User: An alanine on a helix of my target, an ABM domain-containing protein, lies where the three CDR loops of a nanobody meet. How do changes to that nanobody affect binding?

Target: MTLLLVAVVEMVAGHEEAGRRYEDDVLTLLGRHGGVLERRMRDTTGGAEVQVIRFDERSGLDSFLADPRRAALRAEVGEAAPATRVLEVRDV

Starting nanobody: QLQLVESGGGLVQAGGSMRLSCAASGSLDNIVDGWHRQAPGKQRELVAAISDDGSVYDDSVKGRFTISRDNTKNTVYLQMNSLKVEDTAVYYCARIKVSGNDRWYWGQGTQVTVSS

Computed backbone of the complex, before any changes:
Amino acid sequence: MTLLLVAVVEMVAGHEEAGRRYEDDVLTLLGRHGGVLERRMRDTTGGAEVQVIRFDERSGLDSFLADPRRAALRAEVGEAAPATRVLEVRDV
Amino acid sequence: QLQLVESGGGLVQAGGSMRLSCAASGSLDNIVDGWHRQAPGKQRELVAAISDDGSVYDDSVKGRFTISRDNTKNTVYLQMNSLKVEDTAVYYCARIKVSGNDRWYWGQGTQVTVSS
Repeated sequence: MTLLLVAVVEMVAGHEEAGRRYEDDVLTLLGRHGGVLERRMRDTTGGAEVQVIRFDERSGLDSFLADPRRAALRAEVGEAAPATRVLEVRDV
Repeated sequence: QLQLVESGGGLVQAGGSMRLSCAASGSLDNIVDGWHRQAPGKQRELVAAISDDGSVYDDSVKGRFTISRDNTKNTVYLQMNSLKVEDTAVYYCARIKVSGNDRWYWGQGTQVTVSS
């Protein structure tokens, strides 16, 4: 079953560029795991981002989260890493 | 809960081998284990990482270093072969509990010094 997610990403104040670069890089990993970035939006003040992501299966989300490459990117960005809240959603 | 404890560092000649160990505690669900290193004047960098979904290596160590994990002992290893002077650094064991908001755990580090 396909899985549809909305990720709300909040940048660390003063580190918005580093956070954006981190998100750019992490999102490139989705394809390895059957995921697709369907839409990416930023709030008008630049402090937050909303991402609509689809995975072919839940196992793809699990493998994406545990991808060692994602861990490498998180280590590189360090304390500038954005905070992310994930909602599993469906059409209504 | 128990922490990450590294062992196995020290002095070795270039071309030599060394094995680092990291004894860990806690659940093995949704984790990524790794070895990072920091040379003087440089930023800490990932050397290798491992999870149930595979392993990844920095290009500078590929073919020379091997990361492995013994889940029954909750222990992570880094086998380092063909060591070079530029591998000299403090090596840190790390564990990430992955979720919507990852949680990181670090060891205290072990010095590896490669002499020519």

Reply: Every structure and binding outcome here is a computational prediction, and none comes from an assay. Residues are numbered sequentially along each chain, not by an antibody scheme. Each variant is compared with the template, meaning the best design so far.

User: The binder's Val98, in CDR3, rests against the target's Leu65 and Ala66. Does V98L reduce affinity?

Reply: Yes, predicted affinity falls sharply, and the variant has no reliable placement on the target. Leucine is just as hydrophobic but longer and differently branched, so the trouble is probably its fit against the helix.

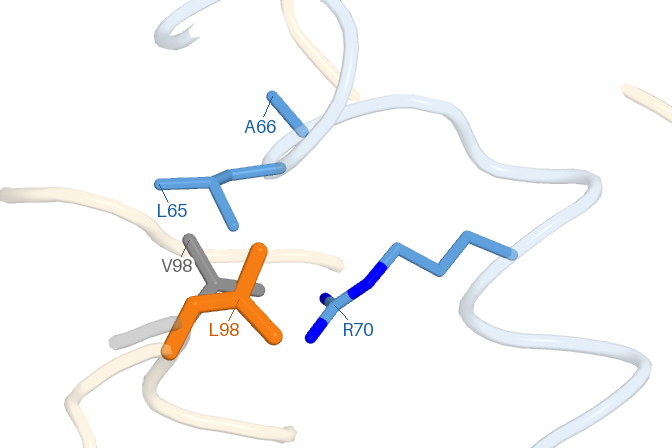
V98L beside target Leu65, Ala66 and Arg70, with the old side chain gray, the new one orange and target residues blue. These views use one predicted model apiece and draw its polar contacts as dashes; the description keeps to bonds found in a majority of the models.

User: Val32 in CDR1 touches target Ala66 and Pro68. Can V32E be regarded as beneficial?

Reply: No, it is predicted to be highly detrimental. No dependable pose emerges, but a likely cause is the cost of stripping water from a charged glutamate to set it against nonpolar side chains.

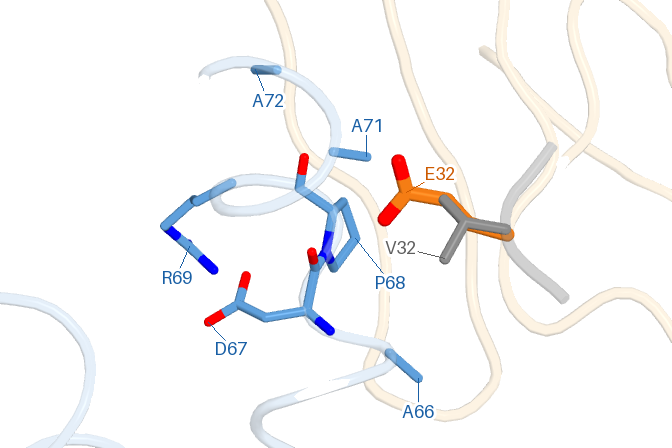
V32E with target Ala66, Asp67, Pro68, Arg69, Ala71 and Ala72.

User: Ser51 in CDR2 hydrogen-bonds to the backbone of target Ala66. I'm deciding whether to order S51V. Does it bind better or worse than the template?

Reply: Much worse in the prediction, with the bound arrangement left uncertain. Valine has no hydroxyl for that bond and is also bulkier, and either difference could matter.

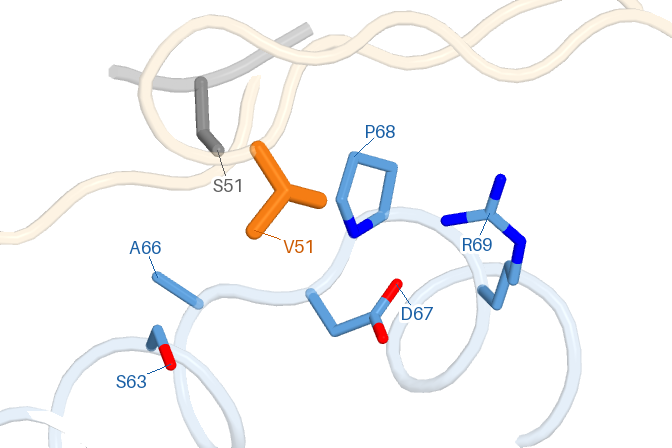
S51V with target Ser63, Ala66, Asp67, Pro68 and Arg69.

User: Ile96 in CDR3 lies against target Ala71. If the binder carried I96R, would binding get stronger?

Reply: No, it is expected to weaken greatly, and the binder finds no convincing position. Arginine brings a long, positive side chain to a nonpolar contact next to target Arg70, so crowding and repulsion are both plausible.

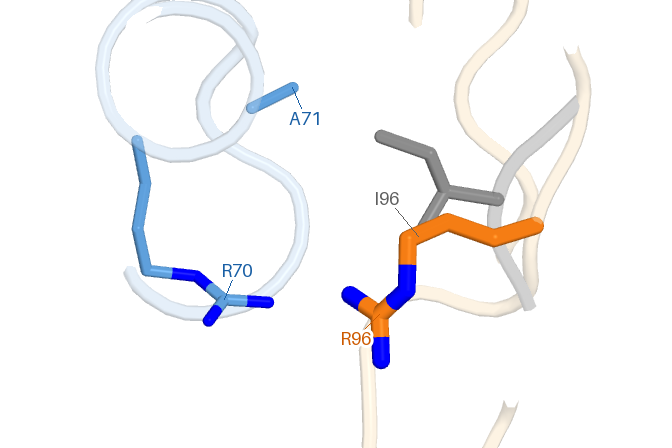
I96R with target Arg70 and Ala71.

User: Asp53 in CDR2 contacts target Ser63. Tighter or looser binding after D53Y?

Reply: Far tighter, as modelled, and this variant becomes the template. Tyr53 keeps the Ser63 contact and also reaches target Ala66. The gain may come from that packing or from removing a negative charge near target Asp62.

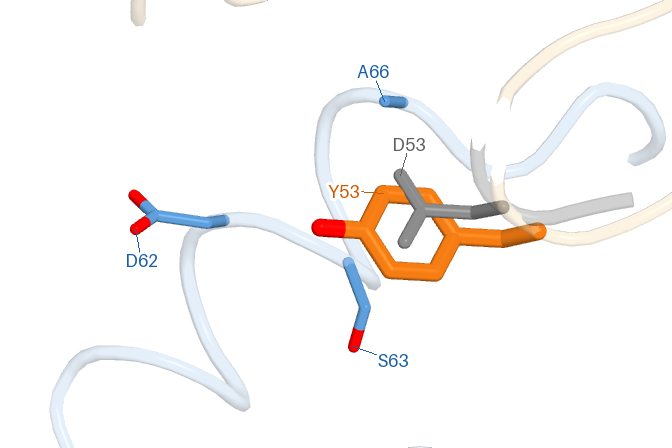
D53Y with target Asp62, Ser63 and Ala66.

User: Trp104 in CDR3 leans on target Arg74. Is binding gained or reduced with W104Y?

Reply: Predicted binding is gained, so W104Y joins D53Y in the template. Tyr104 still meets Arg74, while binder Val32 loses target Pro68 and binder Ile96 loses target Ala71. These contacts don't explain the gain, though a smaller ring with a hydroxyl may suit the polar surroundings of an arginine.

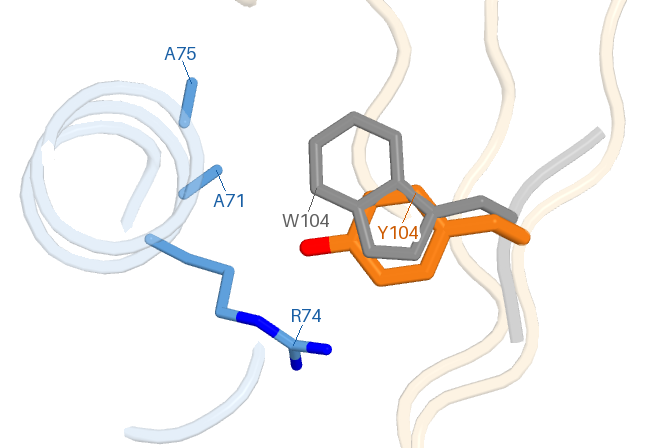
W104Y with target Ala71, Arg74 and Ala75.

User: In this template, binder Ser51 both nestles against target Ala66 and bonds to its backbone. Does S51M reduce affinity?

Reply: Yes, computed affinity drops steeply, with no trustworthy pose to inspect. Like valine, methionine gives up the hydroxyl and needs more room than this spot seems to offer.

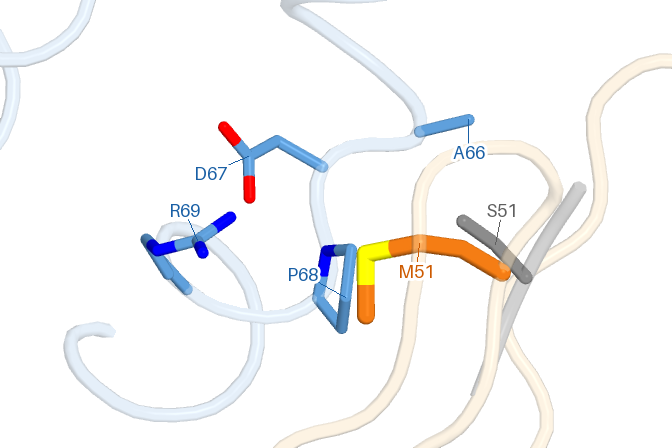
S51M with target Ala66, Asp67, Pro68 and Arg69.

User: Can V98I be considered beneficial, given that binder Val98 sits on target Leu65 and Ala66?

Reply: No, it is strongly detrimental to modelled binding. Ile98 holds on to Leu65 but loses Ala66. Isoleucine branches as valine does and is only one carbon larger, so this result and the leucine one together suggest a strict size limit.

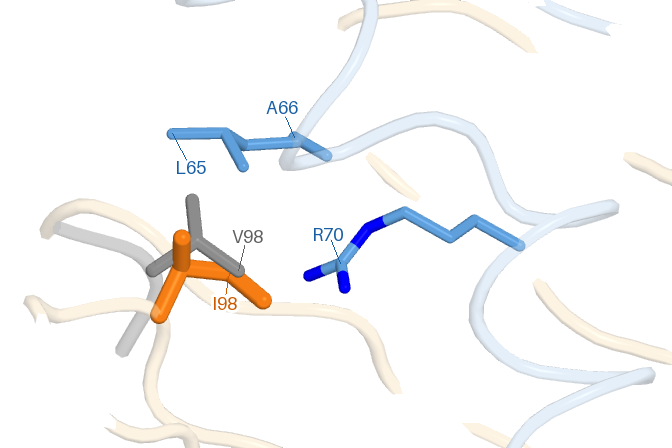
V98I with target Leu65, Ala66 and Arg70.

User: Binder Tyr104 rests on target Arg74. If I order Y104F, should I expect better or worse binding than the template's?

Reply: Worse; predicted binding drops. Phe104 keeps Arg74 and adds target Ala75, while binder Ile96 regains target Ala71 and binder Asp102 now touches Arg74. Added contacts therefore need not mean a better design. The missing hydroxyl probably matters, although no specific hydrogen bond is seen for it.

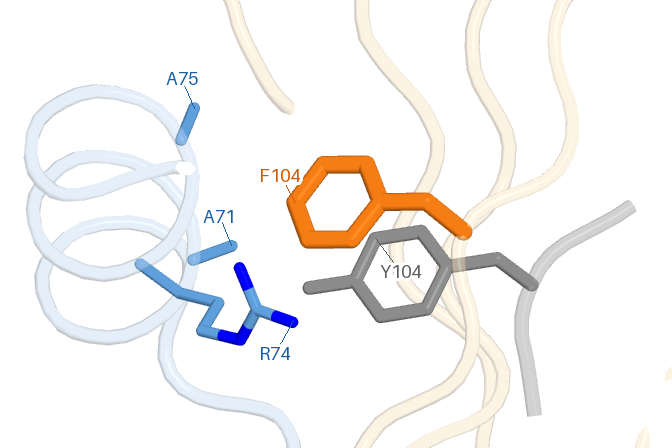
Y104F with target Ala71, Arg74 and Ala75.

User: Ser55 in CDR2 only grazes target Pro68. Would binding get stronger with S55W?

Reply: No, it is predicted to stay about the same, and the template keeps serine. Trp55 also just brushes Pro68. The position seems to lie at the rim, where a large ring has room but little to cover.

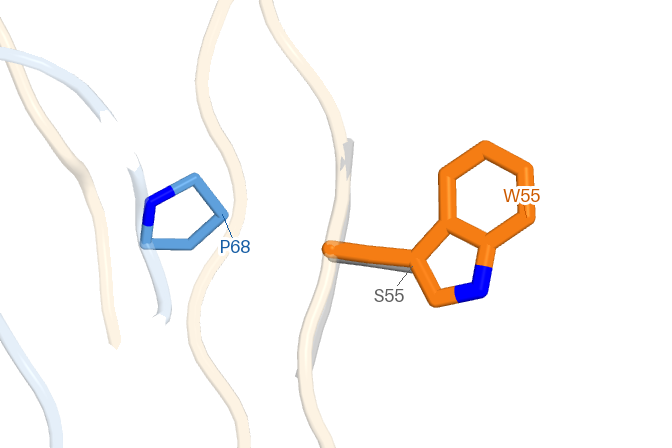
S55W with target Pro68.

User: Ser99 in CDR3 makes marginal contact with target Leu65. Tighter or looser after S99V?

Reply: Much looser, by the prediction. Val99 has no consistent contact with the target, and binder Ser51 no longer packs against target Ala66. A branched side chain may alter the shape of the loop and shift how the binder sits.

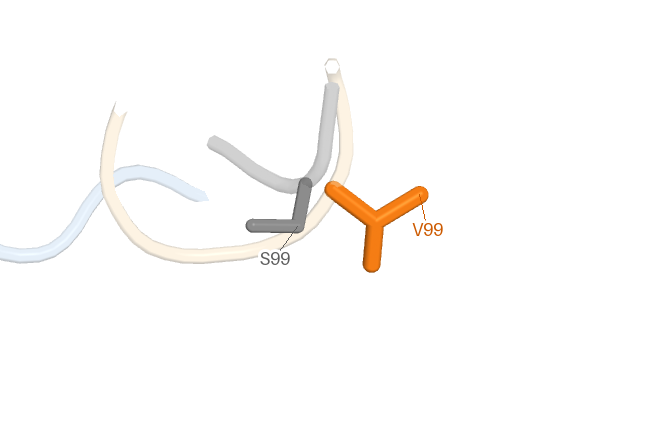
S99V in the binder, with no target residue near enough to draw.

User: Gly100 in CDR3 lightly skims target Leu65, Thr84 and Val86. Is binding gained or reduced with G100F?

Reply: Gained, as computed, and G100F enters the template. Phe100 settles against target Leu61 and Leu65 on the helix and Leu5, Thr84 and Val86 on the strands. Its neighbours also form new hydrogen bonds, from the backbone of binder Ser99 to target Arg70 and from binder Asn101 to the backbone of target Thr84. The ring probably fills a hydrophobic pocket that glycine leaves empty, steadying the loop.

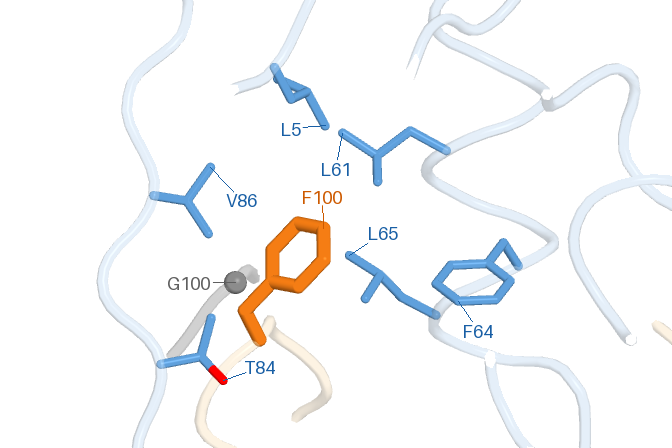
G100F with target Leu5, Leu61, Phe64, Leu65, Thr84 and Val86.

User: Binder Ser51 still touches target Ala66 and bonds to its backbone. Does S51T reduce affinity?

Reply: Yes, it greatly reduces predicted affinity. Thr51 retains both interactions with Ala66 and adds target Pro68, but binder Val32 loses the contact it has with target Ala71 in the template. Keeping the hydrogen bond is apparently not enough, and even an extra methyl group may nudge the binder out of place.

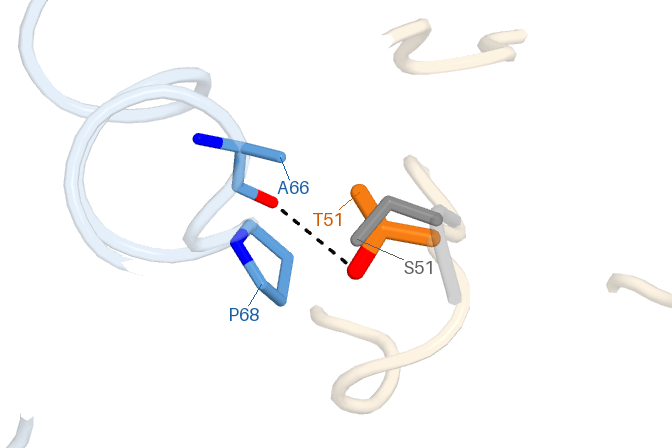
S51T with target Ala66 and Pro68.

User: Can Y104V, which replaces the binder's tyrosine against target Arg74, be regarded as beneficial?

Reply: No, it is modelled as detrimental. Val104 still touches Arg74. Binder Val32, Ile96 and Asp102 pick up target Pro68, Ala71 and Arg74 respectively, while binder Phe100 loses target Thr84. Like phenylalanine, valine lacks the polar tip that may make tyrosine suit this spot.

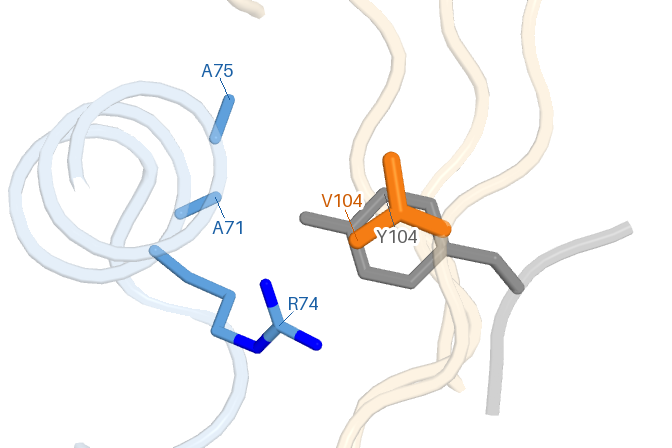
Y104V with target Ala71, Arg74 and Ala75.

User: I'm weighing an order for S51F, which replaces the serine that touches and bonds to target Ala66. Better or worse than the template?

Reply: Far worse; expected binding falls and no credible pose remains. A rigid ring without a hydroxyl probably cannot fit where even threonine seems too large.

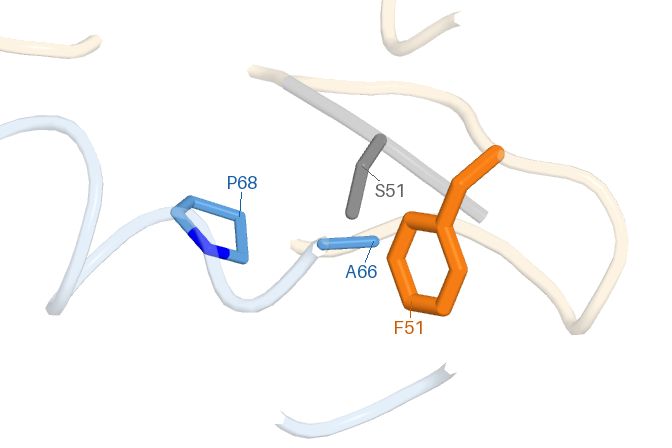
S51F with target Ala66 and Pro68.

User: Binder Tyr53 lies against target Ser63 and Ala66. If the binder carried Y53V, would binding get stronger?

Reply: No, predicted binding stays about the same, so the template keeps tyrosine. Val53 touches target Ser63, Ala66, Asp67 and Pro68. The ring appears dispensable, which suggests that D53Y helps mainly by replacing aspartate with an uncharged side chain that can pack near the target's acidic Asp62 and Asp67.

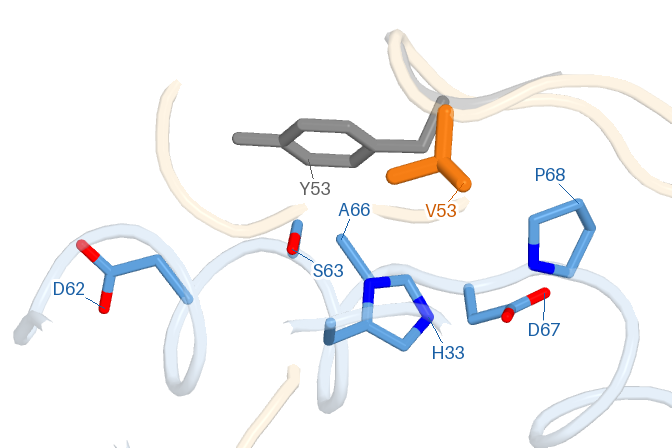
Y53V with target His33, Asp62, Ser63, Ala66, Asp67 and Pro68.

User: Which design ranks highest overall?

Reply: The one carrying D53Y, W104Y and G100F. It is predicted to bind far better than the starting nanobody, and its interface is modelled with confidence.

Final design: QLQLVESGGGLVQAGGSMRLSCAASGSLDNIVDGWHRQAPGKQRELVAAISDYGSVYDDSVKGRFTISRDNTKNTVYLQMNSLKVEDTAVYYCARIKVSFNDRYYWGQGTQVTVSS

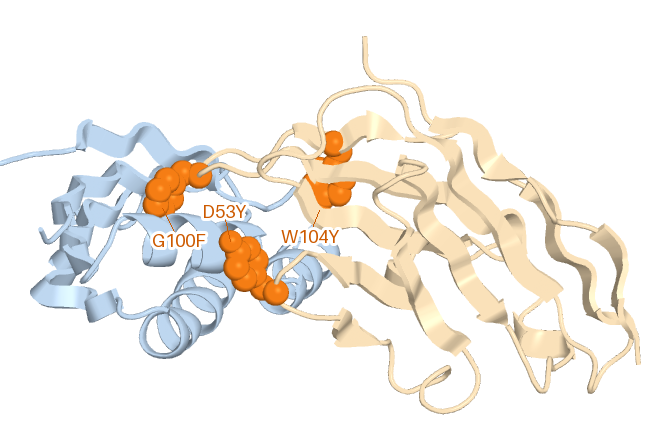
The whole final complex, with the target pale blue, the binder pale orange and the side chains that differ from the start as orange spheres.

User: What does this target want from a binder?

Reply: The predictions favor a close fit of small side chains around target Ala66. On the binder, that means serine at 51 to bond to the target's backbone, valine at 98 against target Leu65 and Ala66, and valine at 32 against target Ala66 and Ala71.

Around that core, they favor an uncharged residue such as tyrosine or valine at binder position 53, phenylalanine at 100 in the hydrophobic pocket between helix and strands, and tyrosine at 104 against target Arg74, ahead of tryptophan, phenylalanine or valine. Binder Asp102 forms a salt bridge with target Arg70, supported by hydrogen bonds from binder Ser99 and Asn101. Binder Leu46 covers target Ala72 and Ala75, and binder Val56 covers target Pro68 and Arg69, though no variant tests positions 46, 56, 101 or 102.

The predictions argue against extra bulk at binder positions 51 and 98, a negative charge at 32 or 53, arginine at 96 and valine at 99. A large ring appears to help where a pocket can receive it, as at 100, and to add nothing at a rim position such as 55.